Side chains at the interface of a designed minibinder

The target is a bacterial morphogenetic protein.

Target sequence: MKESPIPFKGDMVRAILAGQKTQTRQTVVPPTRTRGNHGSICPYGQPGDRLWVKETFYRYYPSETWPEPKALYRADGITLCDKDSEGKKQRWTPSSHMPRILSRITLEITDIRVERVQDISEEDVQAEGFSDRPASKNKFRIAWDLLYWKRGLGWSVNPRVWVITFKRVENRNE

Starting binder: MRDVQRVRIEQDEDGSVAYLNLRNLTKKGRFRTIRLKISPEIARKIAAFLGRERLEADSKSADSADFEFDAEDVPRSLLLLR

Here is the predicted structure of the unmutated complex.
């Protein structure tokens, strides 16, 4: 069983926690001479493999008698003041820096398939976490372009994507 | 042995803004506090959850209160009001 990290922004983390988001789309990177066939294999694994979610957080140590770190998670709607009570600056830590021990969400991959991004159905838009009624491909398109436009993989390119379907499972630290 | 977290809830003079202060120990054993901005409604719900300590019943002013609870309860308390 393979476990891979996967980052999500706060709104997508909230959608996972609410049970709304059960799919994510990642671009298929074609093989190159330097990559060989690596791009034809989903980098996150296969059905039965797990993902541990990385999200924006703030590490802290609540007690001297229990020195294990804890985290506040930005997805929970928490607003940090600019400074702590001693005047030191407070900043959220990016998801890329999250250690495994502070991840609170574990997902199990239930399906992987390849589609072109524009073929997303209204049902799949909801599974991506865009569950406003009516579900709108336009909202998904805008979010997609925010992530991929500058990389040349925007909506109008209609790139091939891995469609990773998952369910939330018991986190290993529970 | 359970850890004890010290939580302080503060409210400004007109009651329009509240703050939640959480203990954060540095590697050198110094206390710092994480300071969070919360709504007064959320502040009242947290105080009610943590044992009904009134915001007005404190040592400096009527707008702050101290609570102690197990450290593992801090994230759960915040999530109840999300």
């Amino acid at each position: 069983m393979k476990e891979s990290p996967i980052p999500f922004k706060g709104d997508m983390v909230r959608a996972i926690l609410a049970g709304q988001k059960t799919q994510t789309r990642q671009t298929v990177v074609p093989p190159t001479r330097t990559r060989g066939n690596h791009g034809s294999i989903c980098p996150y694994g296969q059905p039965g493999d797990r993902l541990w979610v990385k999200e924006t957080f703030y590490r802290y140590y609540p007690s001297e008698t229990w020195p294990e770190p804890k985290a506040l998670y930005r997805a929970d709607g928490i607003t940090l003041c600019d400074k702590d009570s001693e005047g030191k600056k407070q900043r959220w830590t990016p998801s890329s820096h999250m250690p495994r021990i502070l991840s609170r969400i574990t997902l199990e991959i239930t399906d992987i398939r390849v589609e072109r991004v524009q073929d997303i159905s209204e049902e799949d838009v909801q599974a991506e976490g865009f569950s406003d009624r009516p579900a709108s491909k336009n909202k998904f398109r805008i979010a997609w372009d925010l992530l991929y436009w500058k990389r040349g993989l925007g909506w109008s390119v209609n790139p091939r994507v891995w469609v990773i379907t998952f369910k939330r499972v018991e986190n290993r630290n529970e | 042995m359970r850890d004890v977290q010290r939580v302080r809830i503060e409210q400004d003079e007109d009651g329009s803004v509240a703050y939640l202060n959480l203990r954060n120990l540095t590697k050198k054993g110094r206390f710092r506090t994480i300071r969070l901005k919360i709504s007064p409604e959320i502040a009242r719900k947290i105080a009610a959850f943590l044992g009904r300590e009134r915001l007005e019943a404190d040592s400096k002013s009527a707008d702050s209160a101290d609570f102690e609870f197990d450290a593992e309860d801090v994230p759960r308390s915040l999530l109840l009001l999300r």

Every structure and binding outcome here is a computed prediction, with no affinity measurement behind it.

1. Problem: Binder residues Ser16, in a loop, and Ser64, in strand 4, make no lasting target contact. What do the swaps Ser16Thr and Ser64Val do? Solution: Predicted binding is essentially unchanged. Neither new side chain reaches the target, and the starting binder remains the working design.

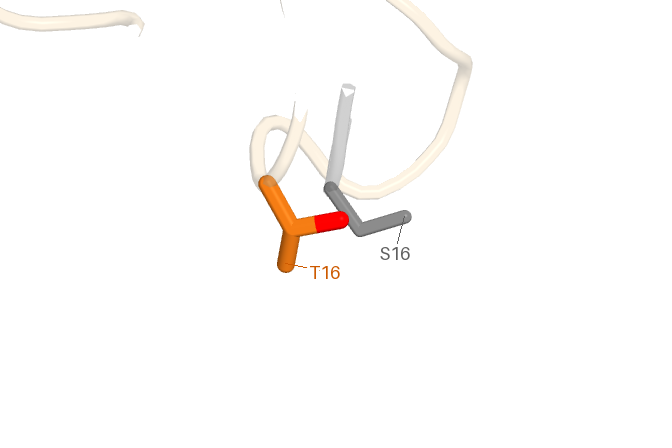
Ser16Thr, with no target residue near enough to draw; close-ups show old side chains in gray, new ones in orange and target residues in blue. Dashes in these pictures mark polar contacts in a single prediction; the discussion ignores those that don't recur across predictions.

2. Problem: In strand 2, Asn24 lies against target Tyr60 and hydrogen-bonds to the Tyr61 backbone. In strand 3, Ile34 touches target Tyr58, Tyr60 and Leu72. What about Asn24Val with Ile34His? Solution: The candidate is predicted to bind far more weakly and is dropped. No reliable complex emerges. Valine cannot make the amide's hydrogen bond, and histidine is more polar than isoleucine; either could matter.

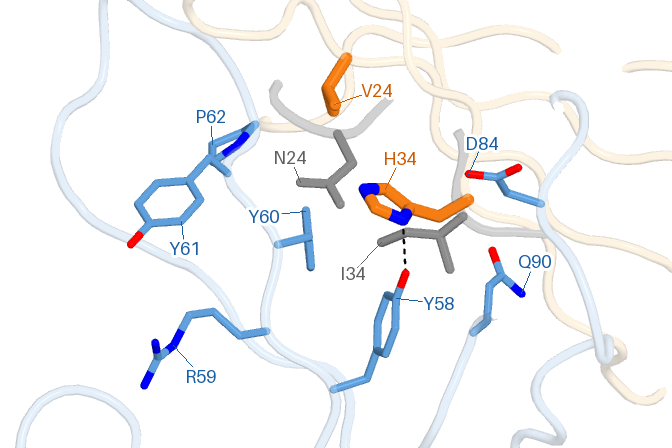
Asn24Val and Ile34His beside target Tyr58, Tyr60 and Tyr61.

3. Problem: Leu25 makes a backbone hydrogen bond with target Tyr61, while Pro75, in helix 2, has no steady contact. How do Leu25Phe and Pro75Val fare? Solution: This candidate is predicted to bind more tightly and becomes the working design. Phe25 keeps the bond and covers target Pro62, Ser63 and Glu64, while Val75 grazes target Tyr60. Extra buried surface or a steadier helix could explain the gain.

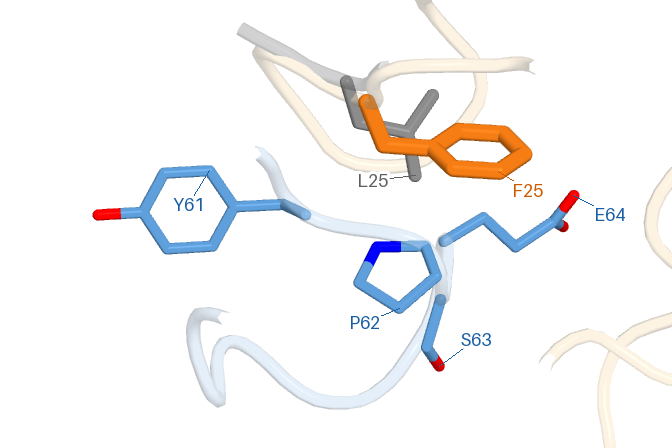
Leu25Phe beside target Tyr61, Pro62, Ser63 and Glu64.

4. Problem: Phe25 holds that target loop, and Arg32 forms a salt bridge with target Asp84 but crowds the like-charged Lys88. Ala71 touches target Pro62; Phe69 has no partner. What follows from Phe25Pro, Arg32Gln, Phe69Val and Ala71Gly? Solution: Tighter binding is predicted, and all four carry forward. In a shifted pose, Pro25 makes a backbone bond with target Glu64. Gln32 meets target Tyr60 and bonds to the Arg59 and Tyr61 backbones, while Val69 and Gly71 make no steady contact. Relieving repulsion may help, though no swap is isolated.

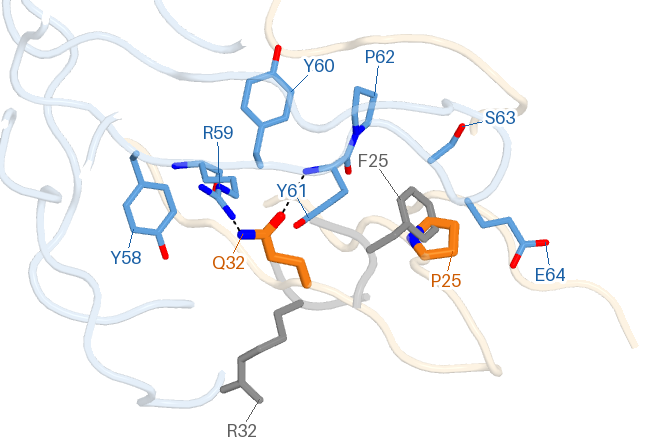
Arg32Gln and Phe25Pro with the target stretch from Tyr58 to Glu64.

5. Problem: Thr26 rests on target Tyr61, and Lys27 brushes target Glu64. Do Thr26Arg and Lys27Pro matter? Solution: The prediction hardly moves, so the working design stays. Arg26 still meets target Tyr61 and Pro27 lies against Glu64, largely preserving the same contacts.

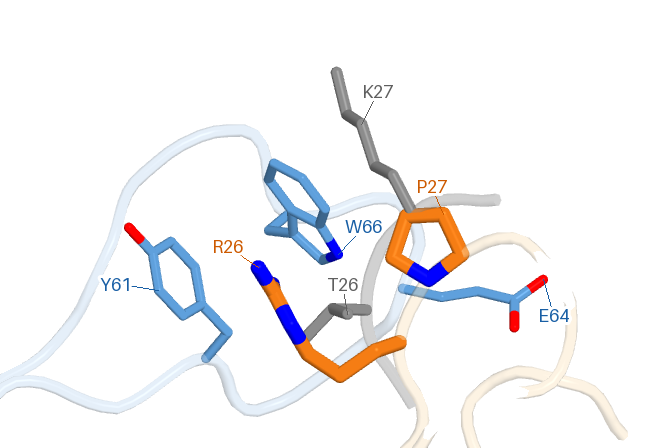
Thr26Arg and Lys27Pro near target Tyr61, Glu64 and Trp66.

6. Problem: Phe31 has no steady partner, while Gln32 engages target Arg59, Tyr60 and Tyr61. What happens with Phe31Ala and Gln32Lys? Solution: The pair is predicted to bind more weakly and is set aside. Neither new residue holds the target. Lysine gives up the amide's bonds and restores a positive charge, a plausible cost, though losing Phe31 could also unsettle the binder.

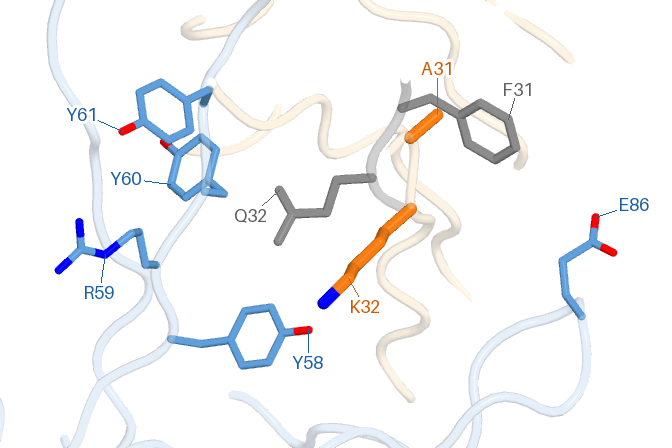
Gln32Lys and Phe31Ala near target Arg59, Tyr60 and Tyr61.

7. Problem: Gln5 bonds to the backbone of target Pro62, and Arg76 skims target Tyr60. In strand 3, Arg35 engages target Cys81, Asp84 and Gln90, and Leu36 touches target Ile78 and Leu80. What of Gln5Ala, Arg35Phe, Leu36Phe and Arg76Ile? Solution: Predicted binding is much weaker, and the candidate is discarded. With no dependable pose to inspect, the loss cannot be traced to any one swap.

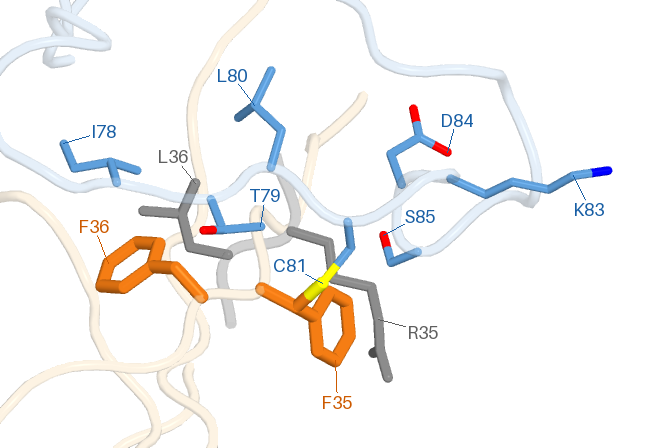
Arg35Phe and Leu36Phe beside target Ile78, Leu80, Cys81 and Asp84.

8. Problem: Thr26 touches target Tyr61, while Ile42, in helix 1, makes no contact. What does Thr26Arg do alongside Ile42Lys? Solution: The result is predicted to bind more tightly, making it the working design. Neither new residue holds the target, but the pose shifts. Binder Asp3 bonds to target Ser63 and Thr65, and binder Asn24 replaces Gln32 in bonding to the target Arg59 backbone. Any benefit appears indirect.

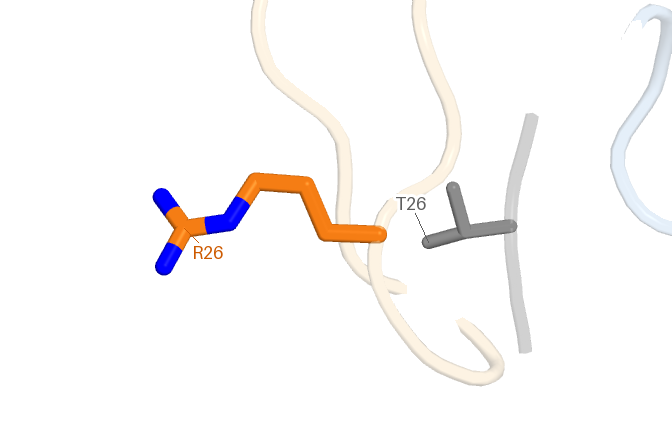
Thr26Arg, with the old binder laid onto the new pose and no target residue near enough to draw.

9. Problem: Lys27 now has no lasting contact, and neither does loop residue Asp70. Will Lys27Pro and Asp70Arg change anything? Solution: Binding is predicted to be about the same, and neither swap is kept. Both positions stay clear of the target, although binder Asp3 loses its bond to target Thr65.

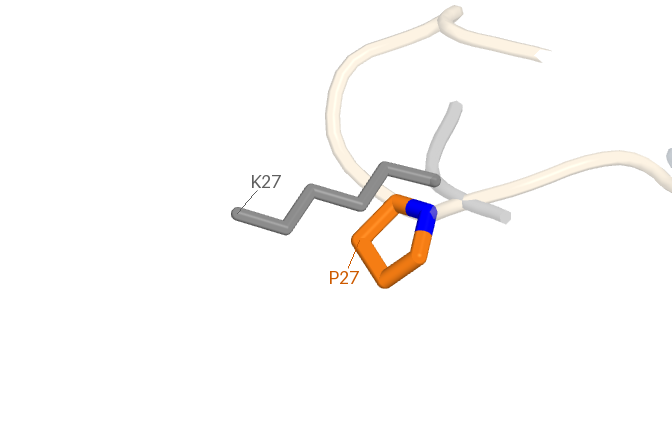
Lys27Pro, with no target residue near enough to draw.

10. Problem: Asn21 and Gly29 graze target Ser85 and Glu64, respectively. Thr33 bonds to target Asp84 and Ser85, and Arg35 lies along target Cys81 and Asp84. How do Asn21Thr, Gly29Asn, Thr33Glu and Arg35Trp fare? Solution: Far weaker binding is predicted, so the working design stands. The pose shifts, Thr21 and Asn29 make no contact, and Trp35 keeps arginine's partners. Glu33 puts a negative charge beside target Asp84 and Glu86, making repulsion a likely contributor.

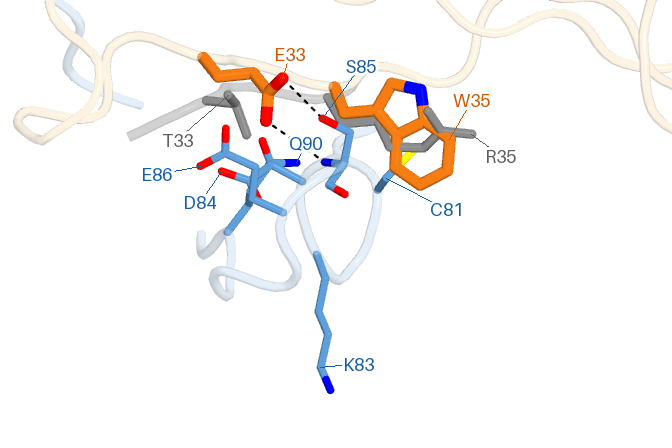
Arg35Trp and Thr33Glu beside target Cys81, Asp84, Ser85 and Glu86.

11. Problem: Neither Lys27 nor loop residue Arg54 holds the target. What comes of Lys27Pro with Arg54Ala? Solution: This version is predicted to bind more weakly and is not kept. Pro27 meets target Glu64 in a shifted pose, while binder Gln5 loses its bond to target Pro62 and binder Asn24 leaves target Arg59 and Tyr60. Pro27 was tolerated before, so Ala54 or the combination may be responsible.

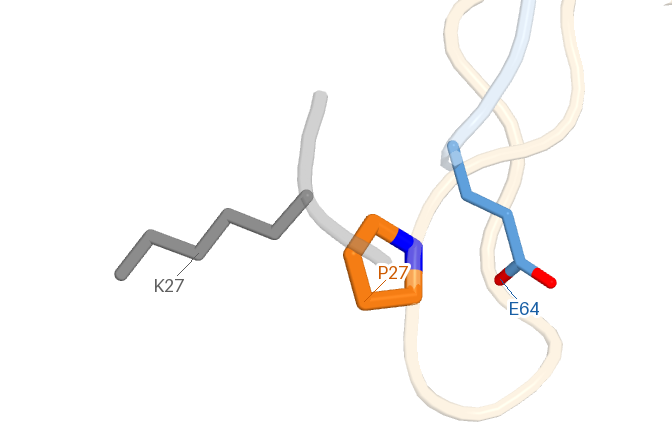
Lys27Pro near target Glu64, with the old binder laid onto the new pose.

12. Problem: Arg35 contacts target Cys81, Asp84 and Gln90, and Leu78, in helix 2, rests on target Tyr60 and Leu72. What about Arg35Ser with Leu78Phe? Solution: Weaker binding is predicted, and both swaps are dropped. Each keeps its partners, and Ser35 adds a bond to the target Ser85 backbone, so the contacts do not explain the loss. Arginine's charge may suit this acidic loop, or phenylalanine may fit less well.

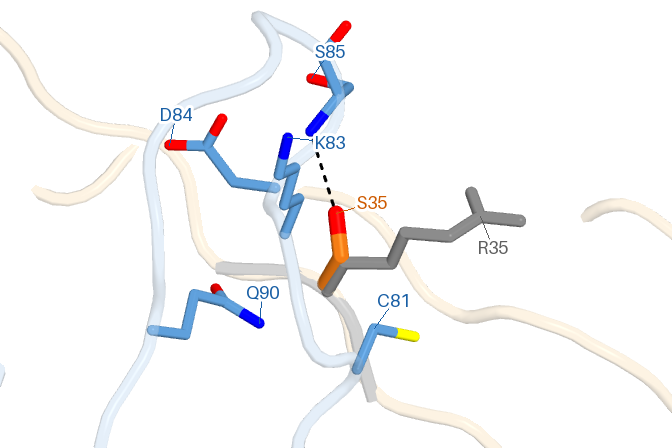
Arg35Ser beside target Cys81, Asp84, Ser85 and Gln90.

13. Problem: In helix 2, Gly71 brushes target Pro62, Ser63 and Trp66, and Leu81 lies against target Ile78. What do Gly71Leu and Leu81His bring? Solution: The candidate is predicted to bind much more weakly and is abandoned. Leu71 meets target Tyr60 and Pro62, His81 loses contact, and the shifted pose pulls binder Asn24 off target Tyr60. Added bulk at 71 or lost nonpolar contact at 81 could be the cause.

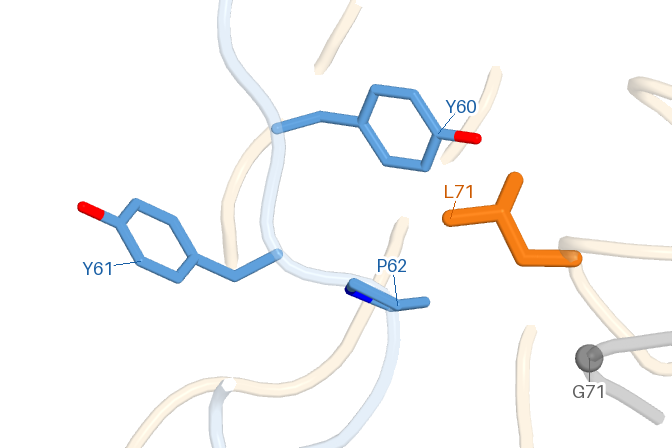
Gly71Leu near target Tyr60, Tyr61 and Pro62, with the old binder laid onto the new pose.

14. Problem: Ile34 touches target Tyr58, and Leu36 sits among target Leu72, Ile78 and Leu80. How do Ile34Asn and Leu36Phe compare? Solution: Predicted binding holds about level, leaving the working design in place. Asn34 hydrogen-bonds to target Tyr58 and Gln90, while Phe36 keeps leucine's partners and reaches Tyr58. Evidently this patch can accommodate a ring, so Phe36 alone may not explain candidate 7.

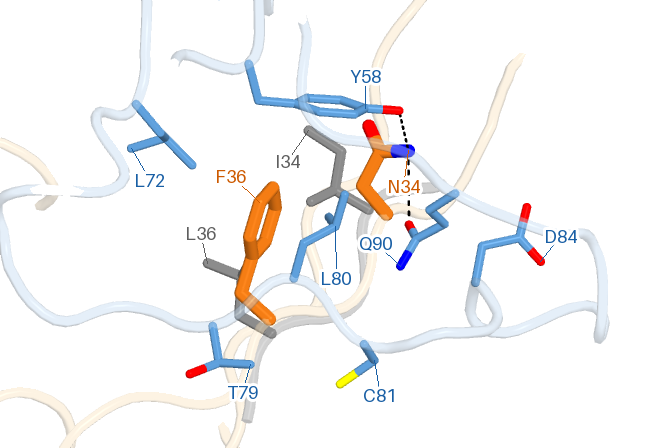
Leu36Phe and Ile34Asn among target Tyr58, Leu72, Leu80 and Gln90.

15. Problem: Asp3 bonds to target Ser63 and Thr65, Gln32 skims target Tyr58, Asp84 and Lys88, and Ile34 touches target Tyr58. Arg82 forms a salt bridge with target Asp76, near the like-charged Arg104. What follows from Asp3Gln, Gln32Asp, Ile34Val and Arg82Phe? Solution: Binding is predicted to be far weaker, and none is kept. Gln3 moves to target Trp66, Asp32 grazes target Tyr61 and Lys88, Val34 retains its contact, and Phe82 has none. Losing polar anchors at both ends of the binder is a plausible reason.

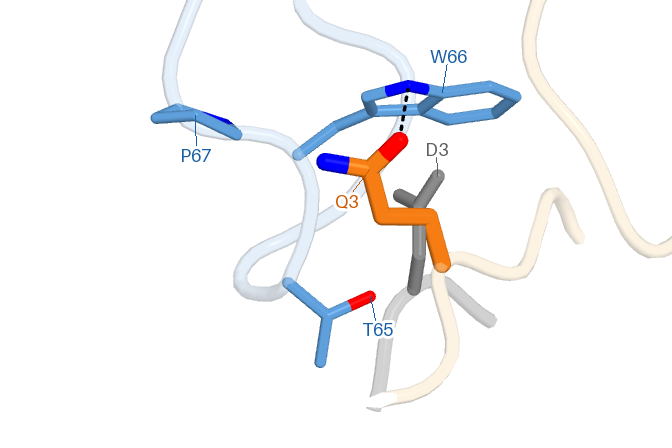
Asp3Gln near target Thr65, Trp66 and Pro67, with the old binder laid onto the new pose.

The best design is candidate 8, predicted to bind far more tightly than the start, with a confidently modelled interface. It carries Leu25Pro, Thr26Arg, Arg32Gln, Ile42Lys, Phe69Val, Ala71Gly and Pro75Val.

Final binder: MRDVQRVRIEQDEDGSVAYLNLRNPRKKGRFQTIRLKISPEKARKIAAFLGRERLEADSKSADSADFEVDGEDVVRSLLLLR

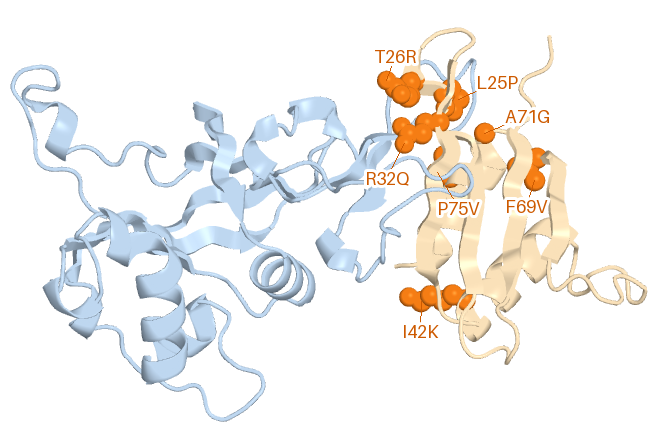
The final complex, with the target pale blue, the binder pale orange and side chains that differ from the start as orange spheres.

The predictions favor a binder whose strand 3 pairs, through the backbones of Arg35 and Lys37, with target Cys81 and Thr79. Beside it, nonpolar Leu36, Leu78 and Leu81 cover target Tyr60, Leu72, Ile78 and Leu80, while Pro25, Val74 and Val75 meet the target loop around Pro62. Hydrogen-bonding side chains at Asp3, Gln5 and Asn24 hold the target between Arg59 and Thr65. Neutral, polar Thr33 suits the acidic loop at target Asp84, and positive Arg82 pairs with target Asp76.

Because swaps came in groups, the cautions are inferences. The predictions lean against a negative charge at binder position 33, either charge at 32, bulk at 71, and giving up Asn24, Arg35, Leu81 or the terminal polar anchors. Asn34 with Phe36 is tolerated, but brings no predicted gain.